# Editing an antibody Fv against ribosomal protein uS8

The starting design was an antibody Fv modelled against small ribosomal subunit protein uS8 from Fokinia, gripping the end of a helix and the loop and strands beside it.

Target sequence: MSLNSIFCDSITRIRNACMVKRDFTILQYSKLLVNLLNLLKTEGYIEGFEIFEERKGVRFIKVTLKYYHSQSVIKKIGVVSRPGCKVYTGADRIPRYMDGLGTVILSTPKGLLPDREAREMKVGGEVLAVVL

Starting design: VH: QVQLQESGPGLVKPSQTLSLTCTVSGGSISSDGDLWSWIRQPPGKGLEWIGVIAVRGITDYSPSLKSRVSISWDTSKNQFSLKLSSVTPADTAVYYCARLVNNVDDDNEDYWGQGTMVTVSS VL: QSALTQPPSVSGTPGQSVTISCAGANNDILVGMDVSWYQQLPGTAPKLMIYKVNKRPSGIPDRFSGSKSGNTASLTISGLQAEDEADYYCASDLGDLRTVFGTGTKLTVL

Folding the sequences together gives this model.
């Protein structure tokens, strides 16, 4: 299974779980996902996550979803850069999502960054996903 | 109080499509967070989850049945339906519709229909 | 589809405690998951007894309790009564749309 397939599937799992108001969801482990989930936690979109091992060599991530007044804190989450249609931006042209109300998630030489931090660090990169 | 009632033929011939409808009263099937599910139980056997339909019509199905099963809804009639194609006698069971607990809204109640027996026989 | 494994039967005498286990198969993960328990009396639909591992719906006596340790969940019925004779199923989900039911346990009250 490719890394992009796991990433896309995981974004879909998070979106579906939020739509049906689940307390948590379980994702396959990847380093990219851990970086994404740290970013989502820091930006306040999820309560947190923990890595667990079901058996030796098989790891998963339990993501605890966040709600405010019984409504998901994540309103929208989507993949931008896809296999066969990658999306890149320079440091001076980093897009805003929902007029700055959302977050653009970038893969940069400095790691996975929200658009706010990418602008501060003056780095561009691949636009992986958006979240509101 | 939410109530669910299964309806449909009790006898289906092999190779035909089993079609059941669940009518929901006392609440709306289009409410956020609800998992409108089909479960079956062959005589003398355990419960088997078939699948679910939820907000905006998203569905998921048991892997063992996925190639033969379809769940849909008609929100204007407050109904959701099961179709199981190419049935065999092994599909003979009591079929339940249910709204299963979603665990977020402190809703601590499931709602189940009474079940309907479907026999697959020549 | 993977099933959760339960003993086929357990028995007890009135006033005793019995425990019904529910273990994940190799491919089903109970670690980190919520577990529910259902009681099914003959000829009736299942009734939810325990949700979120150890919580009771309104109207369920506190002699029904649930727990989880590692890949195993347990339903304990203390002060066993004749009307507790039924089939019991565990169920869990992966935090998505799917539900997995256990194999079921017939409880006999002697």
């Amino acid at each position: 299974m490719s890394l992009n397939s796991i990433f896309c599937d995981s974004i879909t799992r998070i979106r579906n779980a939020c739509m049906v108001k689940r307390d948590f969801t379980i994702l396959q482990y990847s380093k990219l996902l851990v970086n994404l989930l740290n970013l989502l936690k820091t930006e306040g979109y999820i309560e947190g996550f923990e890595i667990f091992e079901e058996r030796k060599g098989v790891r998963f991530i339990k993501v605890t979803l966040k709600y405010y007044h019984s409504q998901s804190v994540i309103k929208k989450i989507g993949v931008v850069s896809r296999p066969g249609c990658k999306v890149y931006t320079g440091a001076d042209r980093i897009p805003r999502y929902m007029d700055g109300l959302g977050t653009v998630i970038l893969s940069t030489p400095k790691g996975l960054l929200p658009d706010r931090e990418a602008r501060e660090m003056k780095v561009g990169g691949e636009v992986l996903a958006v979240v509101l | 109080q939410v109530q669910l009632q299964e309806s449909g033929p009790g006898l289906v011939k092999p190779s035909q499509t089993l079609s059941l409808t669940c009518t929901v009263s006392g609440g709306s099937i289009s409410s956020d967070g609800d998992l409108w599910s089909w479960i079956r139980q062959p005589p003398g056997k355990g419960l088997e989850w078939i699948g679910v339909i939820a907000v905006r019509g998203i569905t998921d199905y048991s892997p063992s049945l996925k190639s033969r099963v379809s769940i849909s809804w008609d929100t204007s009639k407050n109904q959701f339906s099961l179709k199981l194609s190419s049935v065999t006698p092994a599909d003979t069971a009591v079929y339940y519709c249910a709204r299963l607990v979603n665990n977020v809204d402190d809703d601590n109640e499931d709602y189940w229909g009474q079940g309907t027996m479907v026999t697959v026989s020549s | 589809q993977s099933a959760l494994t339960q003993p086929p039967s357990v028995s007890g005498t009135p006033g005793q405690s019995v425990t019904i286990s529910c273990a994940g198969a190799n491919n089903d993960i109970l670690v980190g998951m919520d577990v529910s328990w259902y009681q099914q009396l003959p000829g009736t639909a299942p009734k939810l007894m325990i949700y979120k591992v150890n919580k009771r719906p309104s109207g369920i006596p506190d002699r029904f309790s649930g727990s989880k340790s590692g890949n195993t969940a347990s339903l304990t019925i203390s002060g066993l009564q004749a009307e507790d004779e039924a089939d019991y199923y565990c169920a869990s989900d992966l935090g998505d749309l799917r539900t997995v039911f256990g194999t079921g346990t017939k409880l006999t009250v002697l």

All structures and binding changes here are computational predictions, not experimental observations. Binder residues carry H: or L: for the heavy or light chain, numbered sequentially along each, while target residues have no prefix. The parent is the best design at the time of each variant.

On the heavy side, H:V55, H:R56 and H:I58 surrounded M19, H:L35 rested on V20, and H:V104 lay against K21 and R22. The light chain supplied salt bridges from L:D96 to R13, L:D93 to R22 and L:K52 to D23, while CDR-L1 reached across to F24, F52 and F60.

## The light-chain loops and their heavy-chain neighbours

The L:N27Q variant was predicted to bind about as well as the parent. This CDR-L1 asparagine grazed R55, and the longer glutamine grazed E54 instead. Exchanging one marginal polar contact for another apparently mattered little, and the parent stayed.

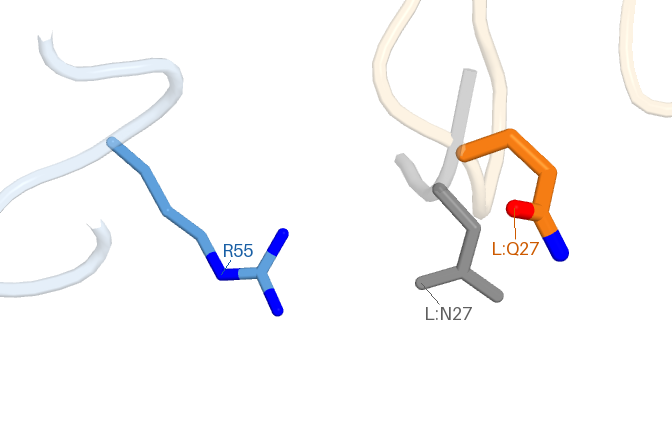
L:N27Q near target R55, with the old side chain in gray, the new one in orange and target residues in blue. Only one of the repeated predictions is pictured each time, with dashes for its possible hydrogen bonds; a bond that most other predictions lack is treated as absent in the text.

Set against the parent, L:K52L+L:L94F was a weaker predicted binder. L:K52 in CDR-L2 had paired with D23, and L:L94 in CDR-L3 had made a backbone hydrogen bond with I26. The variant could not be placed reliably, so its contacts are unknown. Leucine cannot form the salt bridge, a plausible cost, but the bulkier phenylalanine may also have contributed.

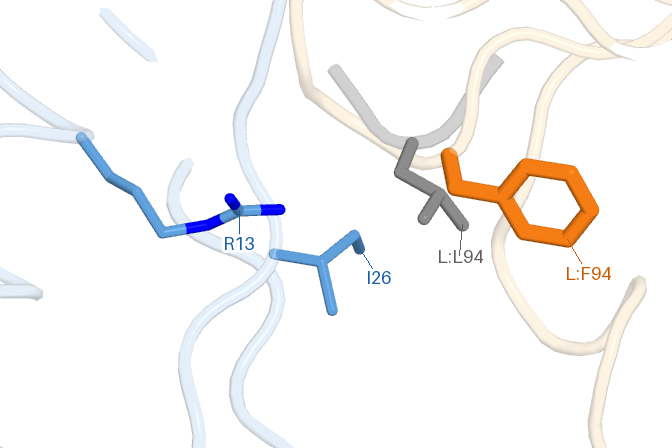
L:L94F laid onto the parent's pose, with target R13 and I26.

For H:N102E+H:N103G, the computed verdict was a loss. Both CDR-H3 asparagines had been in light contact with the target, H:N102 along V20 to R22 and H:N103 at R22 and D23. No dependable pose emerged. Glutamate might seem suited to K21 and R22, but any benefit was outweighed, perhaps because glycine loosened the loop.

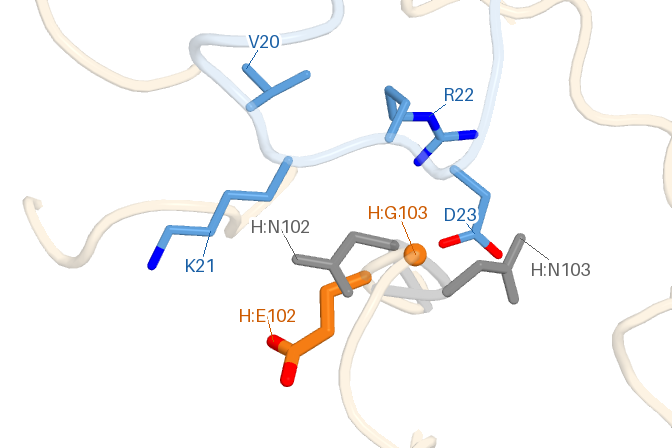
H:N102E+H:N103G beside target V20, K21, R22 and D23.

Introducing H:L35V+L:D34I compromised the predicted affinity. H:L35 in CDR-H1 had covered V20, while L:D34 in CDR-L1 lay against F24, close to the like charge of D23. Removing that repulsion looks attractive, but the shorter valine may have given up packing on V20. The binding geometry was uncertain, and the two effects could not be separated.

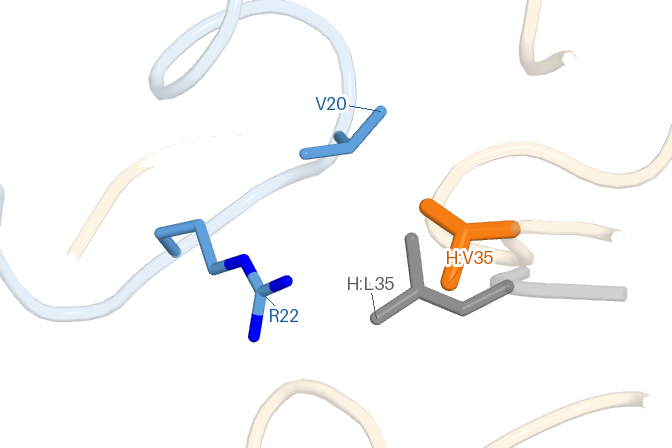
H:L35V with target V20 and R22.

H:N103Y alone also came out worse than the parent in the prediction. The asparagine had only brushed R22 and D23, and the tyrosine variant gave no trustworthy pose. A large ring may fit poorly against this charged loop.

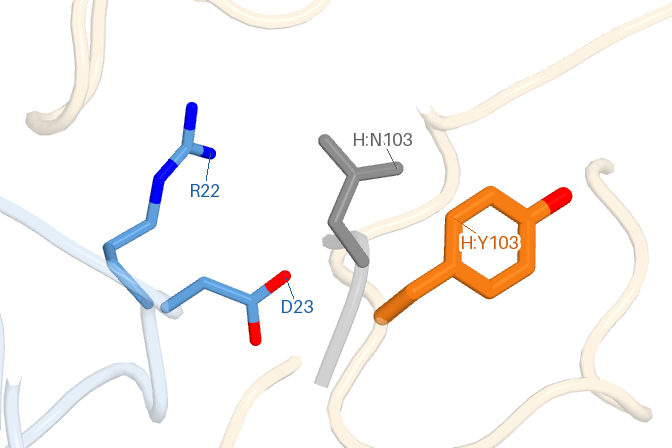
H:N103Y next to target R22 and D23.

With L:I29V, the modelled binder held the target less firmly. The CDR-L1 isoleucine had nestled against F52 and F60. Valine is one carbon smaller and may have reached those rings less well, although the model offered no clear placement to confirm this. The starting design remained the parent.

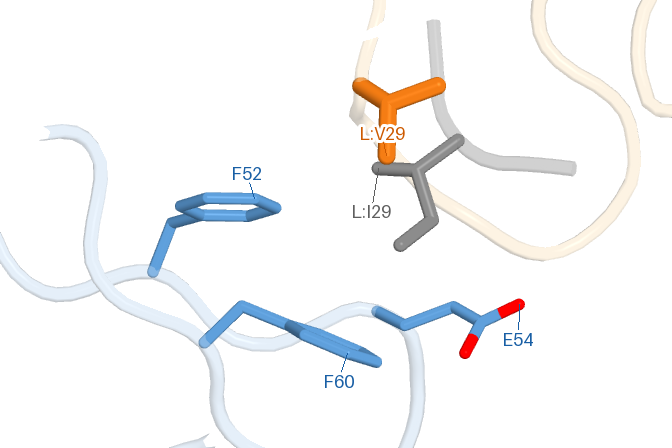
L:I29V with target F52, E54 and F60.

## CDR-H3, CDR-L1 and the helix end

The H:D106P+L:G32Y variant was expected to bind more tightly than the parent. H:D106 in CDR-H3 had no steady contact, and proline just reached S70. In CDR-L1, the backbone hydrogen bond from L:G32 to K62 disappeared, and tyrosine found no lasting partner. H:V104 also lost its packing on R22.

These contacts do not explain the gain. Adding proline and removing glycine both restrict a backbone, so better-organized loops are one possibility, but neither edit can be credited alone. Both were carried forward.

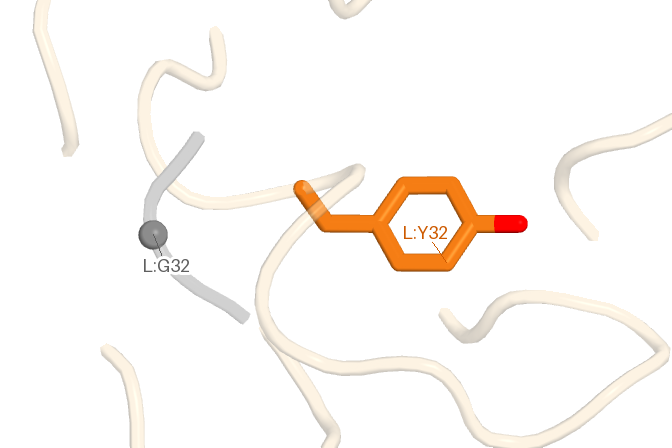
L:G32Y with the old binder laid onto the new pose and no target residue close enough to draw.

Compared with this new parent, H:L35G+H:V55R was a far weaker predicted binder. H:L35 had packed against V20, and H:V55 in CDR-H2 against M19. No convincing pose remained. Stripping away one hydrophobic side chain and replacing the other with a long, charged one probably spoiled the fit around this nonpolar pair.

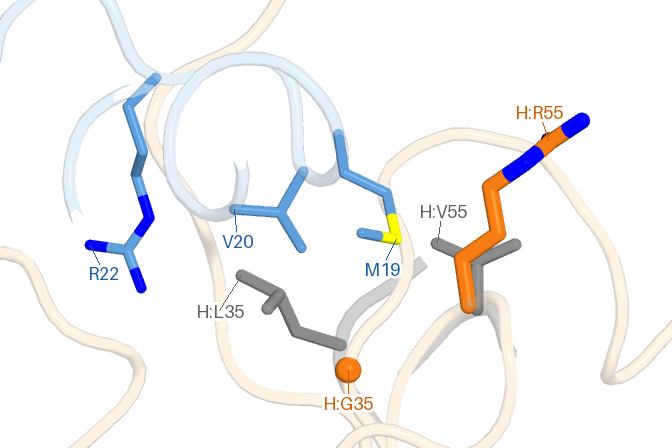
H:L35G+H:V55R around target M19, V20 and R22.

H:D32Y+L:G95H registered as a predicted loss. H:D32 in CDR-H1 had skimmed M19 and K21, and the backbone of L:G95 in CDR-L3 had hydrogen-bonded to T25. Either new ring could have crowded the interface, but the pose was too uncertain to tell.

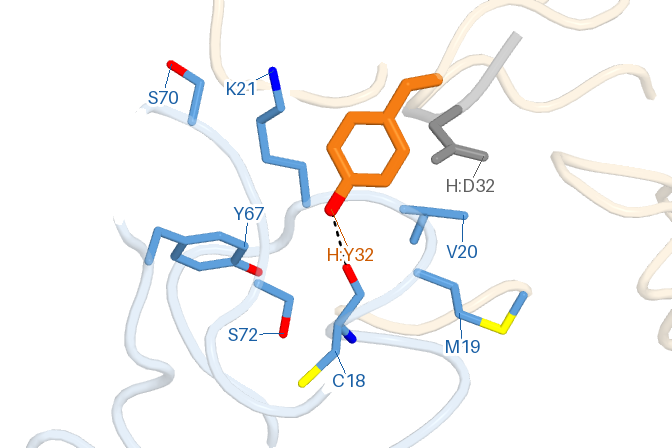
H:D32Y with surrounding target residues, including M19, V20, K21 and Y67.

Putting in L:L30I lowered the computed affinity. Neither leucine nor isoleucine made a steady target contact at this CDR-L1 position, so the contacts leave the result unexplained. Branching closer to the backbone may have altered the loop's shape.

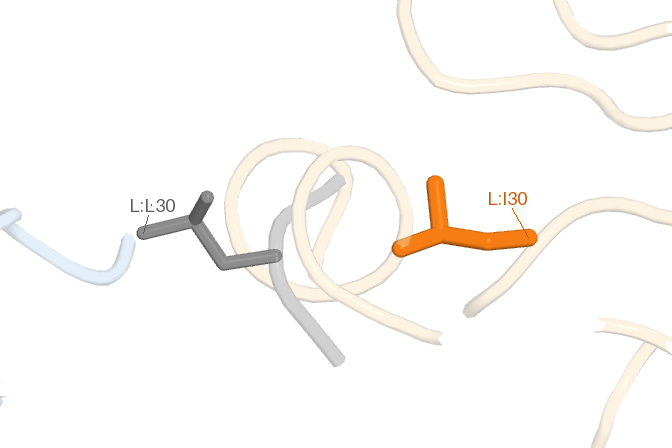
L:L30I with the old binder laid onto the new pose and no target residue near enough to show.

L:I29K came out ahead of the parent in the prediction. In this parent, L:I29 no longer touched the target consistently, whereas lysine packed against F52 and F60. Lysine's long hydrocarbon stem can lie along aromatic rings while its charged tip stays exposed. Together with the earlier valine result, this suggested that reach mattered here. The edit was kept.

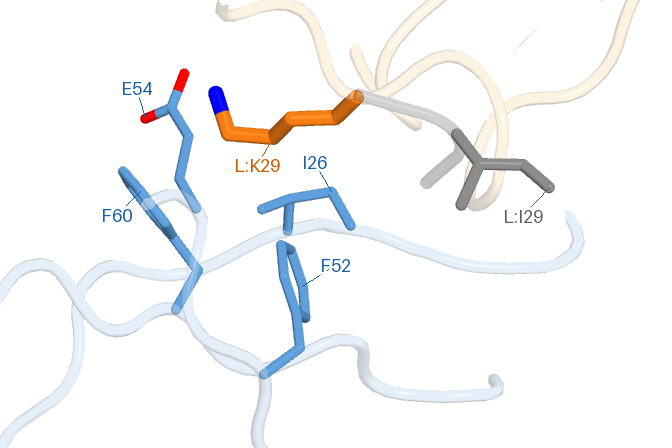
L:I29K with the old binder laid onto the new pose, showing target I26, F52, E54 and F60.

## Around target M19, K21 and R22

With H:D32S+H:R56G, the binder was predicted to hold the target less firmly. Serine improved on the aspartate's glancing contacts, hydrogen-bonding to the M19 backbone and packing on K21. In CDR-H2, however, glycine kept only a trace of the arginine's contact with M19.

Hydrogen bonds that the parent had acquired also vanished: H:G33 to the M19 backbone, and H:N103 to the K21 backbone and to R22. Those losses probably outweighed the local gain.

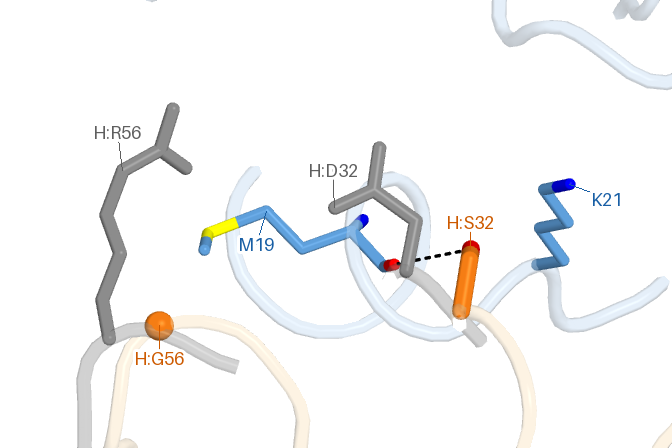
H:D32S+H:R56G beside target M19 and K21.

The H:D32N+L:D93N variant was expected to bind more tightly than the parent. H:N32 skimmed M19 and K21 just as the aspartate had. In CDR-L3, L:N93 kept the packing on R22 but gave up the salt bridge, and the unfavourable approach of L:D34 to D23 disappeared.

Both edits removed negative charge while preserving shape, which may have eased repulsion or the cost of burying charge. Their separate shares are unknown, and both were carried forward.

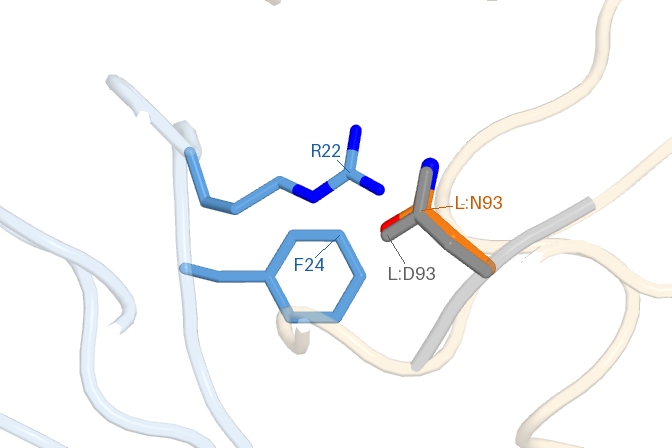
L:D93N with target R22 and F24.

Against that parent, H:I58L+H:N103P was a much weaker predicted binder. H:I58 in CDR-H2 had touched both N16 and M19, but leucine kept only N16. H:N103 had hydrogen-bonded to the K21 backbone and to R22 while packing on R22 and D23. Proline, which has no hydrogen-bond donor, merely grazed D23.

H:D105 also lost its packing on K21, the L:D96 salt bridge to R13 broke, and L:D34 again approached D23. The disruption thus spread across both chains, and the edits were dropped.

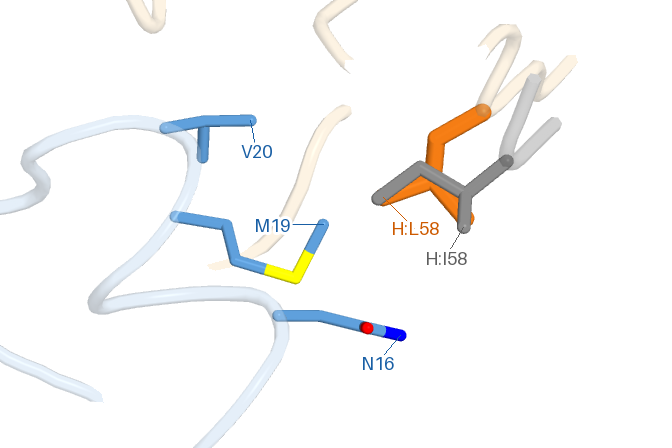
H:I58L with target N16, M19 and V20.

## The interface as a whole

The best design combined H:D32N+H:D106P+L:I29K+L:G32Y+L:D93N. It was predicted to bind far better than the start, with moderate confidence in the modelled interface.

Final design: VH: QVQLQESGPGLVKPSQTLSLTCTVSGGSISSNGDLWSWIRQPPGKGLEWIGVIAVRGITDYSPSLKSRVSISWDTSKNQFSLKLSSVTPADTAVYYCARLVNNVDPDNEDYWGQGTMVTVSS VL: QSALTQPPSVSGTPGQSVTISCAGANNDKLVYMDVSWYQQLPGTAPKLMIYKVNKRPSGIPDRFSGSKSGNTASLTISGLQAEDEADYYCASNLGDLRTVFGTGTKLTVL

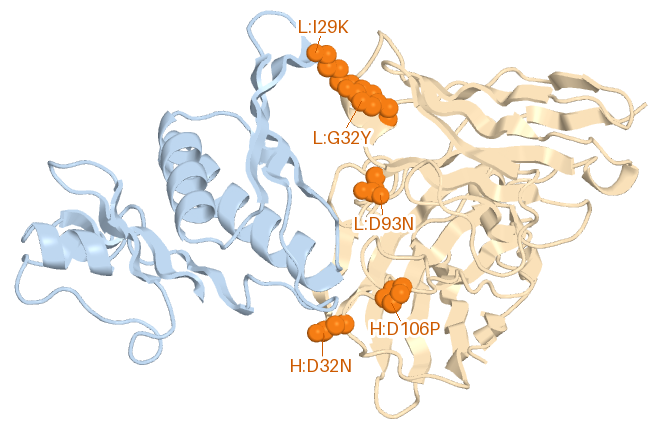
The final complex, with the target in pale blue, the binder in pale orange and side chains that differ from the start as orange spheres.

## What this target wants from a binder

The predictions favoured nonpolar packing around M19 and V20, supplied by H:L35, H:V55, H:I58, L:L97 and the side chain of H:R56. Along K21 to D23, they favoured a compact hydrogen-bonding asparagine at H:103, supported by packing from H:N102 and H:V104.

Salt bridges from H:D105 to K21, L:K52 to D23 and L:D96 to R13 completed the final model. Not every charge pair was needed, since neutral asparagines at H:32 and L:93 did better together than aspartates.

The aromatic patch took long side chains, with L:L30 and L:M33 covering F52 in the final model. Lysine was favoured at L:29, although its own ring contacts did not persist there. Proline at H:106 and tyrosine at L:32 were favoured as a pair, possibly through loop shape.

The predictions argued against tyrosine at H:103, valine at L:29 and isoleucine at L:30. On evidence from paired edits only, they also discouraged glycine or proline at H:103, removing the charge at L:52, and trimming the side chains that enclose M19 and V20.